A binder for this DivIVA domain-containing protein from Actinomycetes has to cope with greasy and charged surface side by side. The site is made of helices bearing leucine, valine and alanine, interspersed with acidic and basic residues and bordered by a highly charged loop. Covering the nonpolar atoms means bringing charges close together too, and each of those needs either a partner or access to water.

The target sequence is: MSQYFQVGKVDLWNPSNRVAELFVRTSEAVAPLVGVPTGIGPMRADDYEIDLDVFVGFVDALVSQYRRSSHPILRSLLEGFLATALVLVDRADRDLPALRADAPLDPRDVSVGADGISPLGDAERLKQLAVAQARAMPR

The binder is a nanobody, numbered sequentially along its chain, and it starts as: QVQLVESGGGLVQAGGSLRLSCAASGFTVRLFKMAWYRQAPGKEREWVAAIAAFDDSTKYADSVKGRFTISRDNAKNTVYLQMNSLKPEDTAVYYCYVRIVSGYWGQGTQVTVSA

The two are predicted to dock like this:
């Protein structure tokens, strides 16, 4: 059995029910890191409707958190979800300001708990993961 | 330093074909959405085609669907626009475009389609 993630009438991804549920539950689990709603609506008629502006804001905030974090476990736990979410945003023809190469940290955008010893999250790594994941993400 | 260099334009009779190339340097074409725009004399620059960043999905303006094909060759760091069944209305300067931080444009290549 499979489900759709949609924006209006545009299908973005058609995972199995198990993978769809995991993605939604993961989004809910990580949402407190950024304190904004996910934009993924409840399942209706085997579909999840995405509020695109809200979802893009959610994913962008998580990308920003990832790129400001020196916690290797935080980065590792976020990467799979973010790579998948990047594919969805790309298929919806939207951009993520936090993913751009020249978005240097504002001194006031300090990552939680970071000291300076570990490397920060890498936008190019996320993009390469997204390329790989897109191959496994039927529409 | 980001650079985009278009080539392949020229004069062609209606019904003919041309392939435009956009050689990119300073970034990896594989990882970015790439687009073609065009600007006819006296008109505003208009979007023509785009290729997605991650899964190579393509989109086209209605005026060129079925006639134009955008593609990329990651080994050559180059984006192409194959233009078939050309019409006089396709006469324009064609620009390659990428948004990294800022938007970057190539210098443009002239395409002229004679009746």
């Amino acid at each position: 059995m499979s489900q759709y993630f949609q924006v209006g009438k545009v299908d973005l991804w058609n995972p199995s029910n198990r993978v769809a549920e995991l993605f939604v539950r993961t989004s809910e689990a990580v949402a407190p890191l950024v304190g904004v709603p996910t934009g993924i609506g409840p399942m209706r008629a085997d579909d999840y409707e995405i509020d695109l502006d809200v979802f893009v804001g959610f994913v962008d905030a998580l990308v920003s958190q990832y790129r400001r974090s020196s916690h290797p476990i935080l980065r590792s736990l976020l990467e799979g979800f973010l790579a998948t979410a990047l594919v969805l945003v790309d298929r919806a023809d939207r951009d993520l300001p936090a993913l751009r190469a020249d978005a240097p940290l504002d001194p006031r955008d300090v990552s939680v708990g970071a000291d300076g010893i570990s490397p920060l999250g890498d936008a190019e790594r996320l993009k390469q993961l997204a390329v790989a994941q897109a191959r496994a993400m039927p529409r | 330093q980001v650079q985009l260099v278009e080539s392949g334009g020229g004069l062609v009779q209606a019904g003919g074909s041309l392939r435009l190339s956009c050689a990119a340097s300073g970034f990896t074409v594989r990882l970015f959405k790439m687009a073609w725009y065009r600007q006819a004399p006296g008109k505003e620059r208009e979007w023509v085609a785009a290729i997605a960043a991650f899964d190579d999905s393509t989109k086209y303006a209605d005026s060129v669907k079925g006639r134009f094909t955008i593609s990329r060759d990651n080994a050559k760091n180059t984006v192409y626009l194959q233009m078939n069944s050309l019409k006089p209305e396709d006469t324009a300067v064609y620009y390659c475009y990428v948004r990294i931080v800022s938007g970057y444009w190539g210098q443009g290549t002239q395409v002229t389609v004679s009746a």

All structures and binding effects here come from computation, and none is an experimental observation.

At the outset, the binder's F54 in CDR2 lies against the target's L86, D90, K127, A130 and V131. In CDR1, R30 and L31 rest on the helix running from the target's E124 to V131, while the binder's K33 and K59 pair with the target's D93. Each mutant is compared with the parent sequence, meaning the best design up to that point.

The first mutant combines A53N and S57D in CDR2, and its predicted affinity is lower. In the parent sequence, A53 hydrogen bonds through its backbone to the target's D90, and S57 grazes the target's R139. The model cannot place the mutant reliably, so neither edit can be singled out.

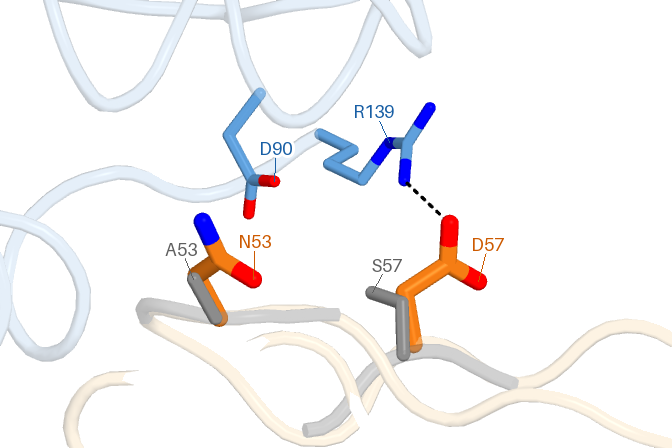
A53N and S57D near the target's D90 and R139, with old side chains in gray, new ones in orange and target residues in blue. Here and below, any dashes link polar atoms that lie close in one sampled model; the text counts only contacts that most of the models share.

D55G, also in CDR2, is expected to give a weaker binder. The aspartate sits close to the like charge of the target's D90, but it also forms a salt bridge with the target's R91. Glycine leaves no convincing bound structure, perhaps because losing the bridge and loosening the loop cost more than relieving the repulsion saves.

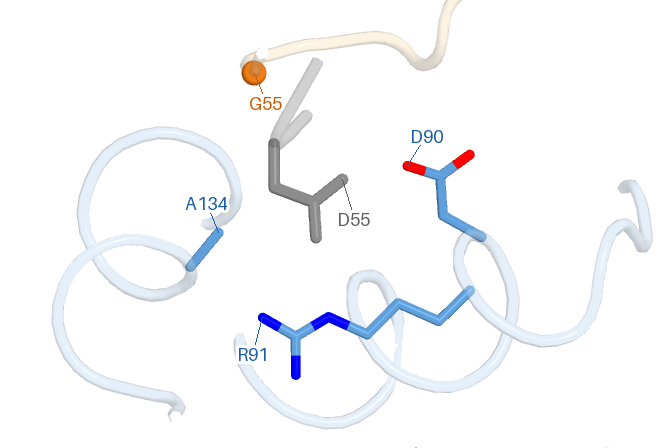
D55G laid onto the earlier design's pose, with the target's D90, R91 and A134.

With F32L in CDR1, the nanobody is less likely to bind, by the model. F32 only brushes the target's K127, yet the leucine mutant has no dependable pose. So light a contact does not explain the result, though the ring might help to shape its own loop.

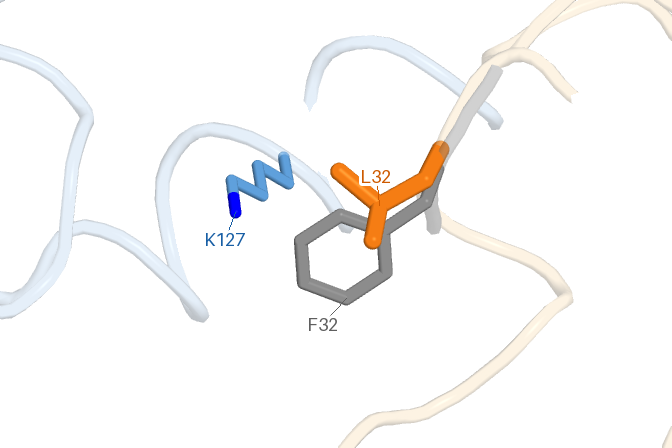
F32L beside the target's K127.

Making F54Y and D55E together is computed to be unfavorable. These conservative edits add a hydroxyl to the ring on the target's helices and lengthen the acid that pairs with the target's R91. The mutant's placement is too uncertain to show what becomes of either contact.

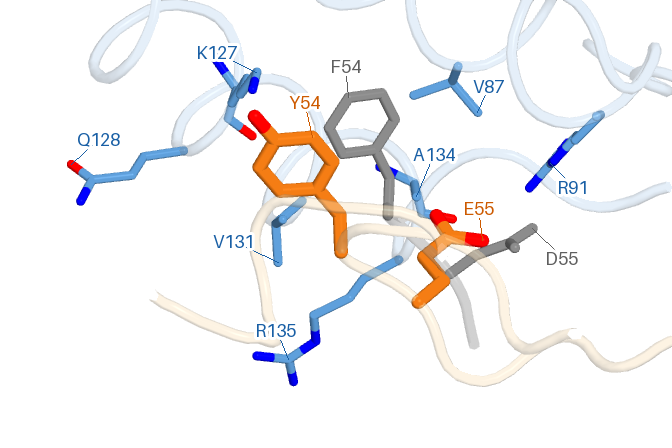
F54Y and D55E superimposed on the earlier design's pose, with target residues including V87, R91, K127, V131 and A134.

A53L lowers the predicted affinity, and no trustworthy complex emerges. Alanine's hydrogen bond to the target's D90 uses the backbone, which leucine also has. Since both larger residues tried here appear in weaker mutants, the position may simply be short of room.

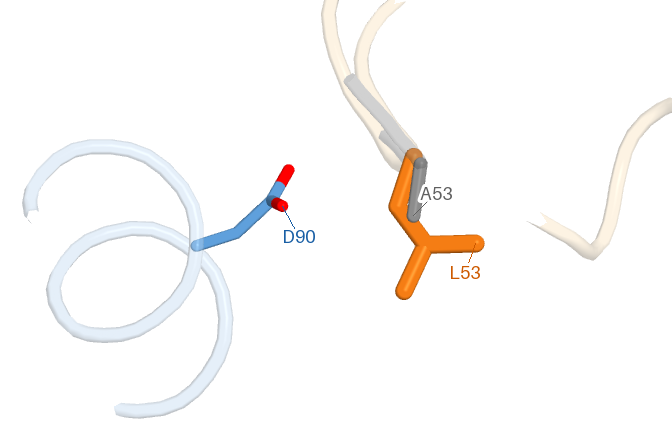
A53L next to the target's D90.

I100D, in CDR3, is expected to make a much stronger binder. The isoleucine hardly reaches the target's R100, and the aspartate lands near the target's D95, a like charge, so its own contacts do not explain the gain. The changes are in other binder residues. R99 is no longer close to the target's R100, and now forms a salt bridge with the target's D93 and a hydrogen bond to its backbone. K33 gains a salt bridge to the target's D90. The edit plausibly settles CDR3 so that these basic residues meet the target's acids, and this mutant becomes the parent sequence.

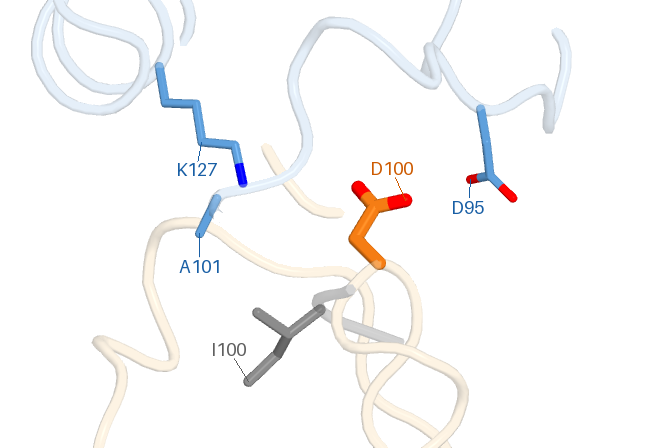
I100D with the target's D95, A101 and K127.

On this new parent sequence, R30Y in CDR1 is computed to be unfavorable. Arginine rests on the target's V131. Tyrosine covers both V131 and Q128, and the binder's L31 gains a backbone hydrogen bond to the target's K127. These added contacts do not account for the decline, and arginine stays.

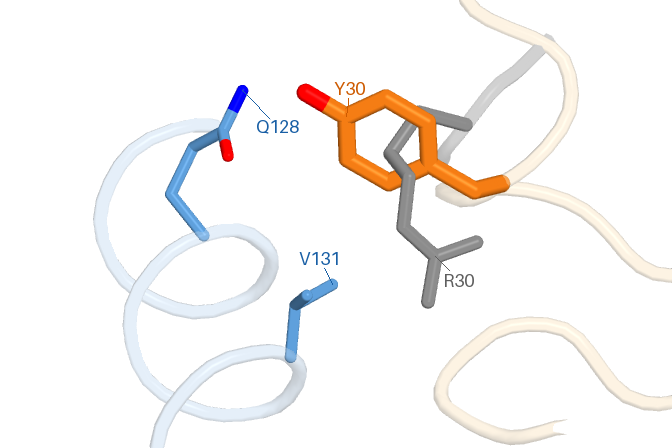
R30Y against the target's Q128 and V131.

F54W makes the nanobody far less likely to bind, by the model. Phenylalanine here nestles among the target's L86, V87, A130 and V131, flanked by D90 and K127. With tryptophan the model finds no reliable fit, which suggests that the fused rings are too bulky for this space.

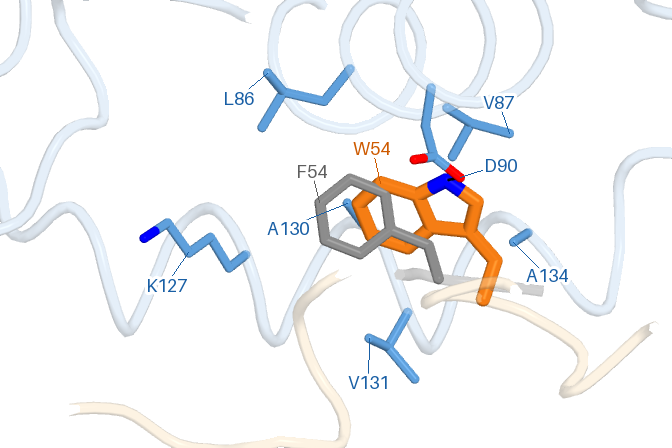
F54W among the target's L86, V87, D90, K127, A130, V131 and A134.

Predicted affinity is lower for the CDR1 pair R30S and F32W. Serine keeps only a glancing touch on the target's V131, while tryptophan extends beyond the old contact with K127 to lie against the target's R100 and A101. Uncovering the valine may outweigh the new packing, but the two effects cannot be separated.

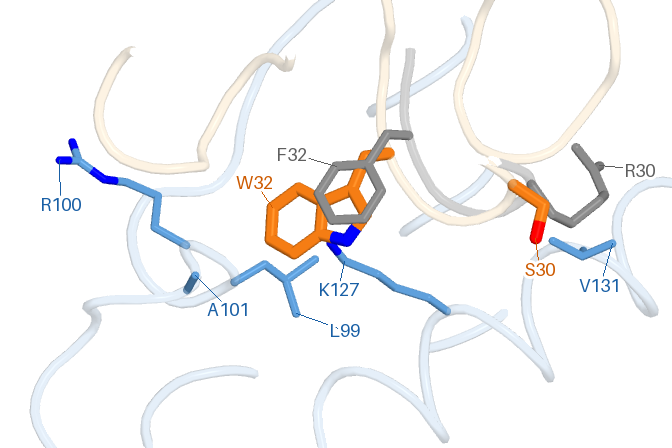
R30S and F32W with the target's L99, R100, A101, K127 and V131.

R99P, in CDR3, is expected to be a weaker binder. The arginine forms salt bridges with the target's D93 and D95 and hydrogen bonds to the D93 backbone, whereas proline makes no lasting contact. The binder's K33 also loses its bridge to the target's D90. A new hydrogen bond from the binder's S57 to the target's R139 apparently cannot make up for this damage to the charge network.

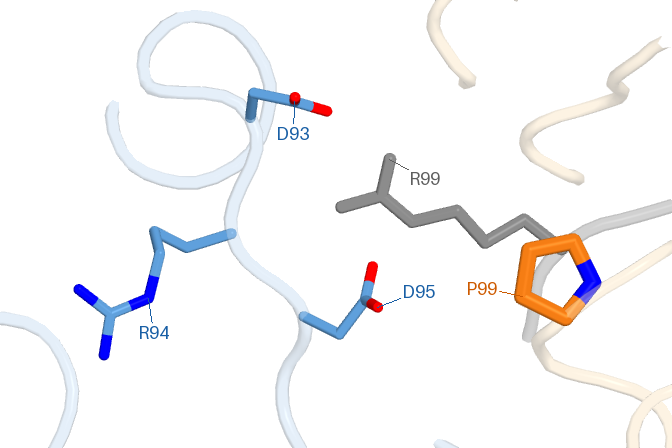
R99P beside the target's D93, R94 and D95.

F54Y and D55E return, now alongside D100, and the pair is computed to be favorable. Tyrosine packs against the same target residues as phenylalanine, though the backbone hydrogen bond from position 54 to D90 goes. Glutamate keeps the salt bridge to the target's R91, remains near D90 and adds packing on A134. The binder's L31 and F32 also engage the target's K127 more closely. Credit belongs to the pair, and both edits join the parent sequence. I100D is the only difference from their earlier appearance, so a better anchored CDR3 may be what lets them help.

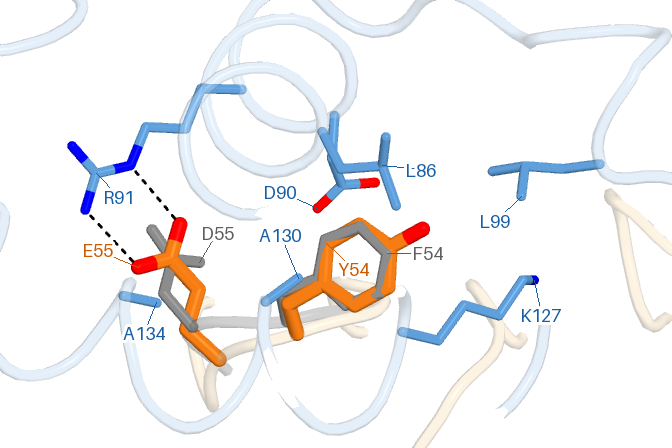
F54Y and D55E with target residues including L86, D90, R91, K127, A130 and A134.

Combining R99P and S102I in CDR3 gives a much lower predicted affinity and no credible pose. The edits remove the arginine that grips the target's D93 and D95, along with a serine that hydrogen bonds to the target's D102. Proline was already unfavorable alone, but on a different parent sequence, so the isoleucine's share is unknown.

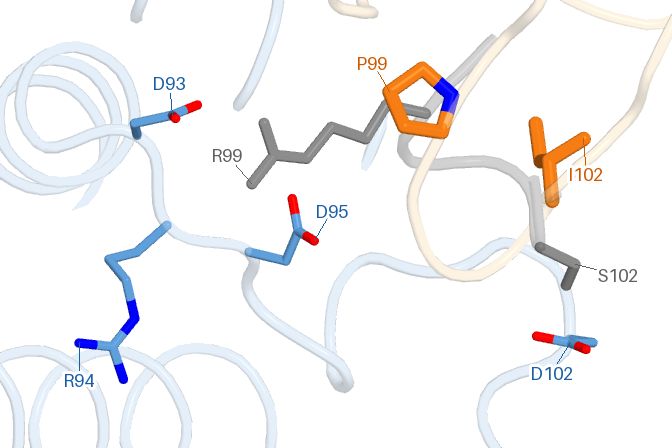
R99P and S102I laid onto the earlier design's pose, with the target's D93, R94, D95 and D102.

R30Y comes up again, with Y54 and E55 in place, and the mutant is more likely to bind, by the model. As before, tyrosine spreads the contact from the target's V131 to Q128, but now it also hydrogen bonds to Q128. The binder's R99 gains packing on the target's D93, while F32 eases off the target's K127. The changed CDR2 may position the nanobody so that the tyrosine can make its polar contact. Y30 is carried forward.

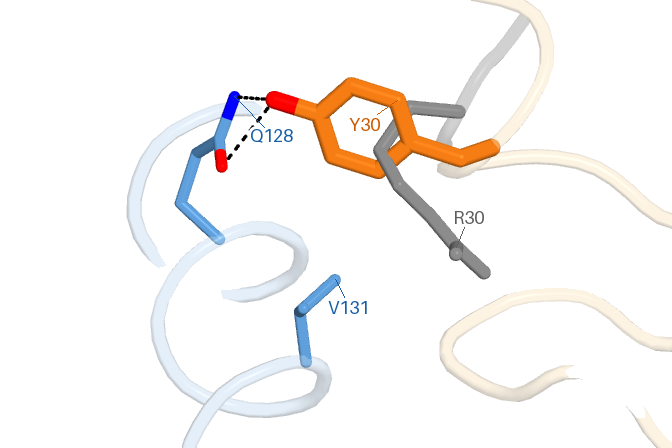
R30Y with the target's Q128 and V131.

V101G, in CDR3, leaves predicted affinity about the same. Valine has no persistent contact in this parent sequence, and glycine just skims the target's R100. The binder's R99 loses its packing and backbone hydrogen bond with the target's D93 but keeps its salt bridges, which may be the more important part. The parent sequence retains valine.

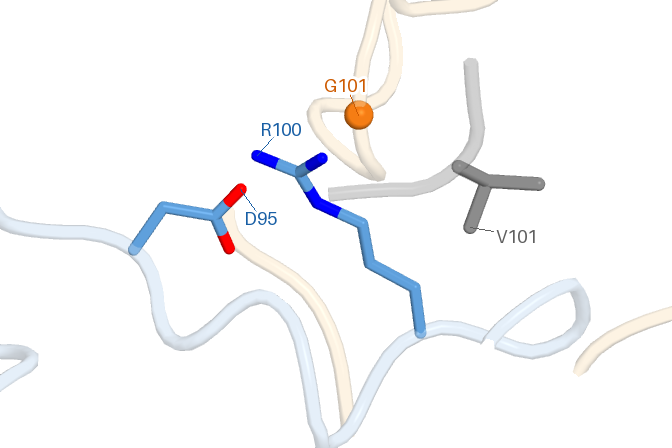
V101G near the target's D95 and R100, with the old binder laid onto the new pose.

F32Y with D100L is computed to be strongly unfavorable. Tyrosine packs more firmly on the target's K127, and leucine, like the aspartate, scarcely meets the target's R100. Elsewhere, the binder's K33 and A53 lose their bonds to the target's D90, and R99 gives up its hydrogen bond to the D93 backbone and again approaches the like charge of R100. This largely reverses the changes seen with I100D, which points to the greasy residue at position 100, although F32Y could contribute.

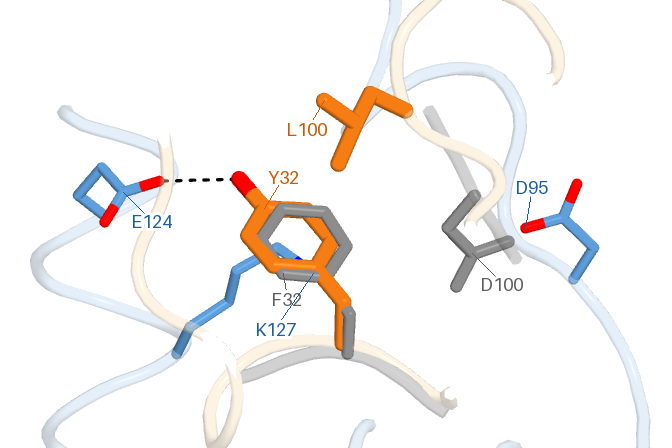
F32Y and D100L with the target's D95, E124 and K127.

The mutant carrying S57D in CDR2 and S102G in CDR3 is expected to be a weaker binder. Neither serine holds a consistent contact in this parent sequence. Aspartate gains a salt bridge to the target's R139, while glycine makes no steady contact. The binder's F32 packs on the target's K127 again, and R99 loses packing on the target's D93. An exposed salt bridge may be worth little, or glycine may loosen CDR3. The contacts do not settle it.

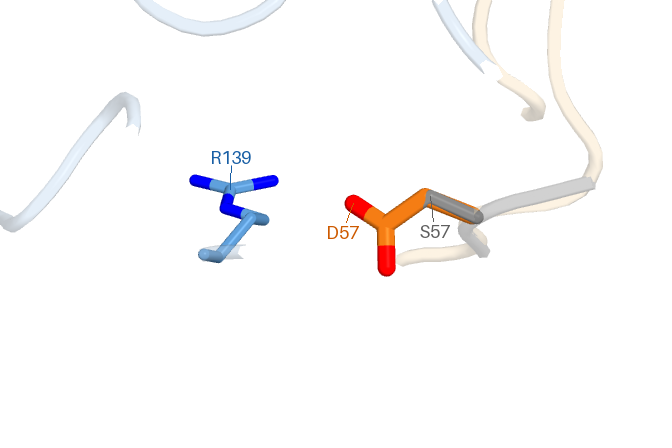
S57D with the target's R139.

Y54R together with S102T is far less likely to bind, by the model, and cannot be positioned with any certainty. The binder's S102 has no stable contact to lose, whereas Y54 covers the target's L86, V87, A130 and V131. Putting a charge on that nonpolar patch, next to the target's K127, is the likelier cause, though the threonine is not tested alone.

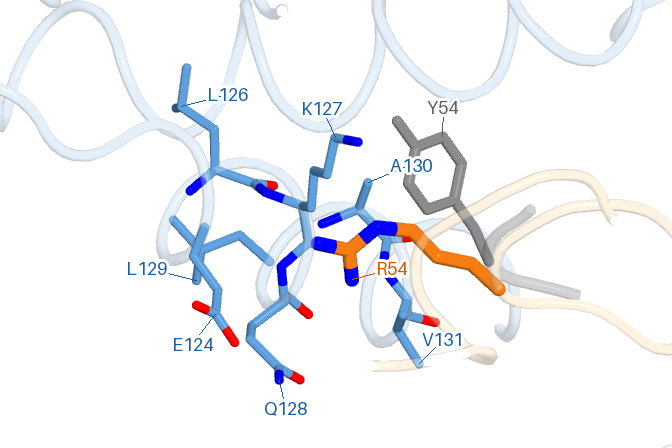
Y54R superimposed on the earlier design's pose, with target residues including E124, K127, A130 and V131.

The best design overall carries R30Y, F54Y, D55E and I100D. Its interface is modelled with confidence, and it is predicted to bind much more strongly than the starting nanobody.

Its sequence is: QVQLVESGGGLVQAGGSLRLSCAASGFTVYLFKMAWYRQAPGKEREWVAAIAAYEDSTKYADSVKGRFTISRDNAKNTVYLQMNSLKPEDTAVYYCYVRDVSGYWGQGTQVTVSA

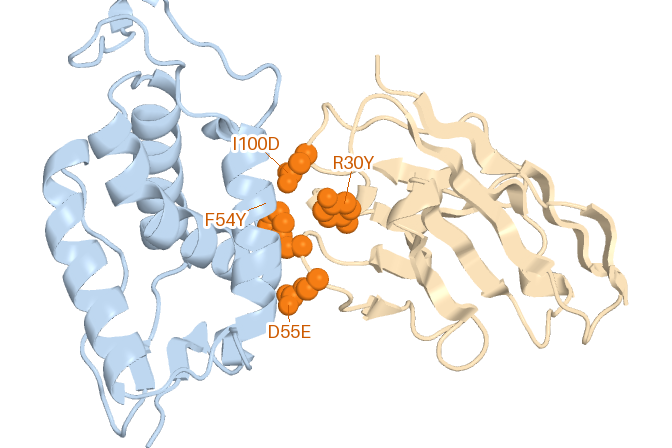
The final complex, with the target in pale blue, the binder in pale orange and the side chains that differ from the start as orange spheres.

For this target, the predictions favor a single aromatic ring at binder position 54, covering the target's L86, V87, A130 and V131. They favor a small alanine at 53, with its backbone bonded to the target's D90, and an acid at 55 to meet the target's R91. Along the helix that holds the target's K127, Q128 and V131, the binder's L31 and Y30 supply packing and hydrogen bonds. The target's acidic D90, D93 and D95 call for the binder's basic K33 and R99, apparently supported by an aspartate at 100 that makes little contact itself.

The predictions disfavor tryptophan at 54 and probably arginine too, along with extra bulk at 53, glycine at 55, proline at 99 and a greasy residue at 100. No replacement tried for F32 appears in an improved mutant, and added contacts at the margins do not reliably raise predicted affinity. Context matters as well: Y54 with E55 is favored only once D100 is present, and Y30 only after all three.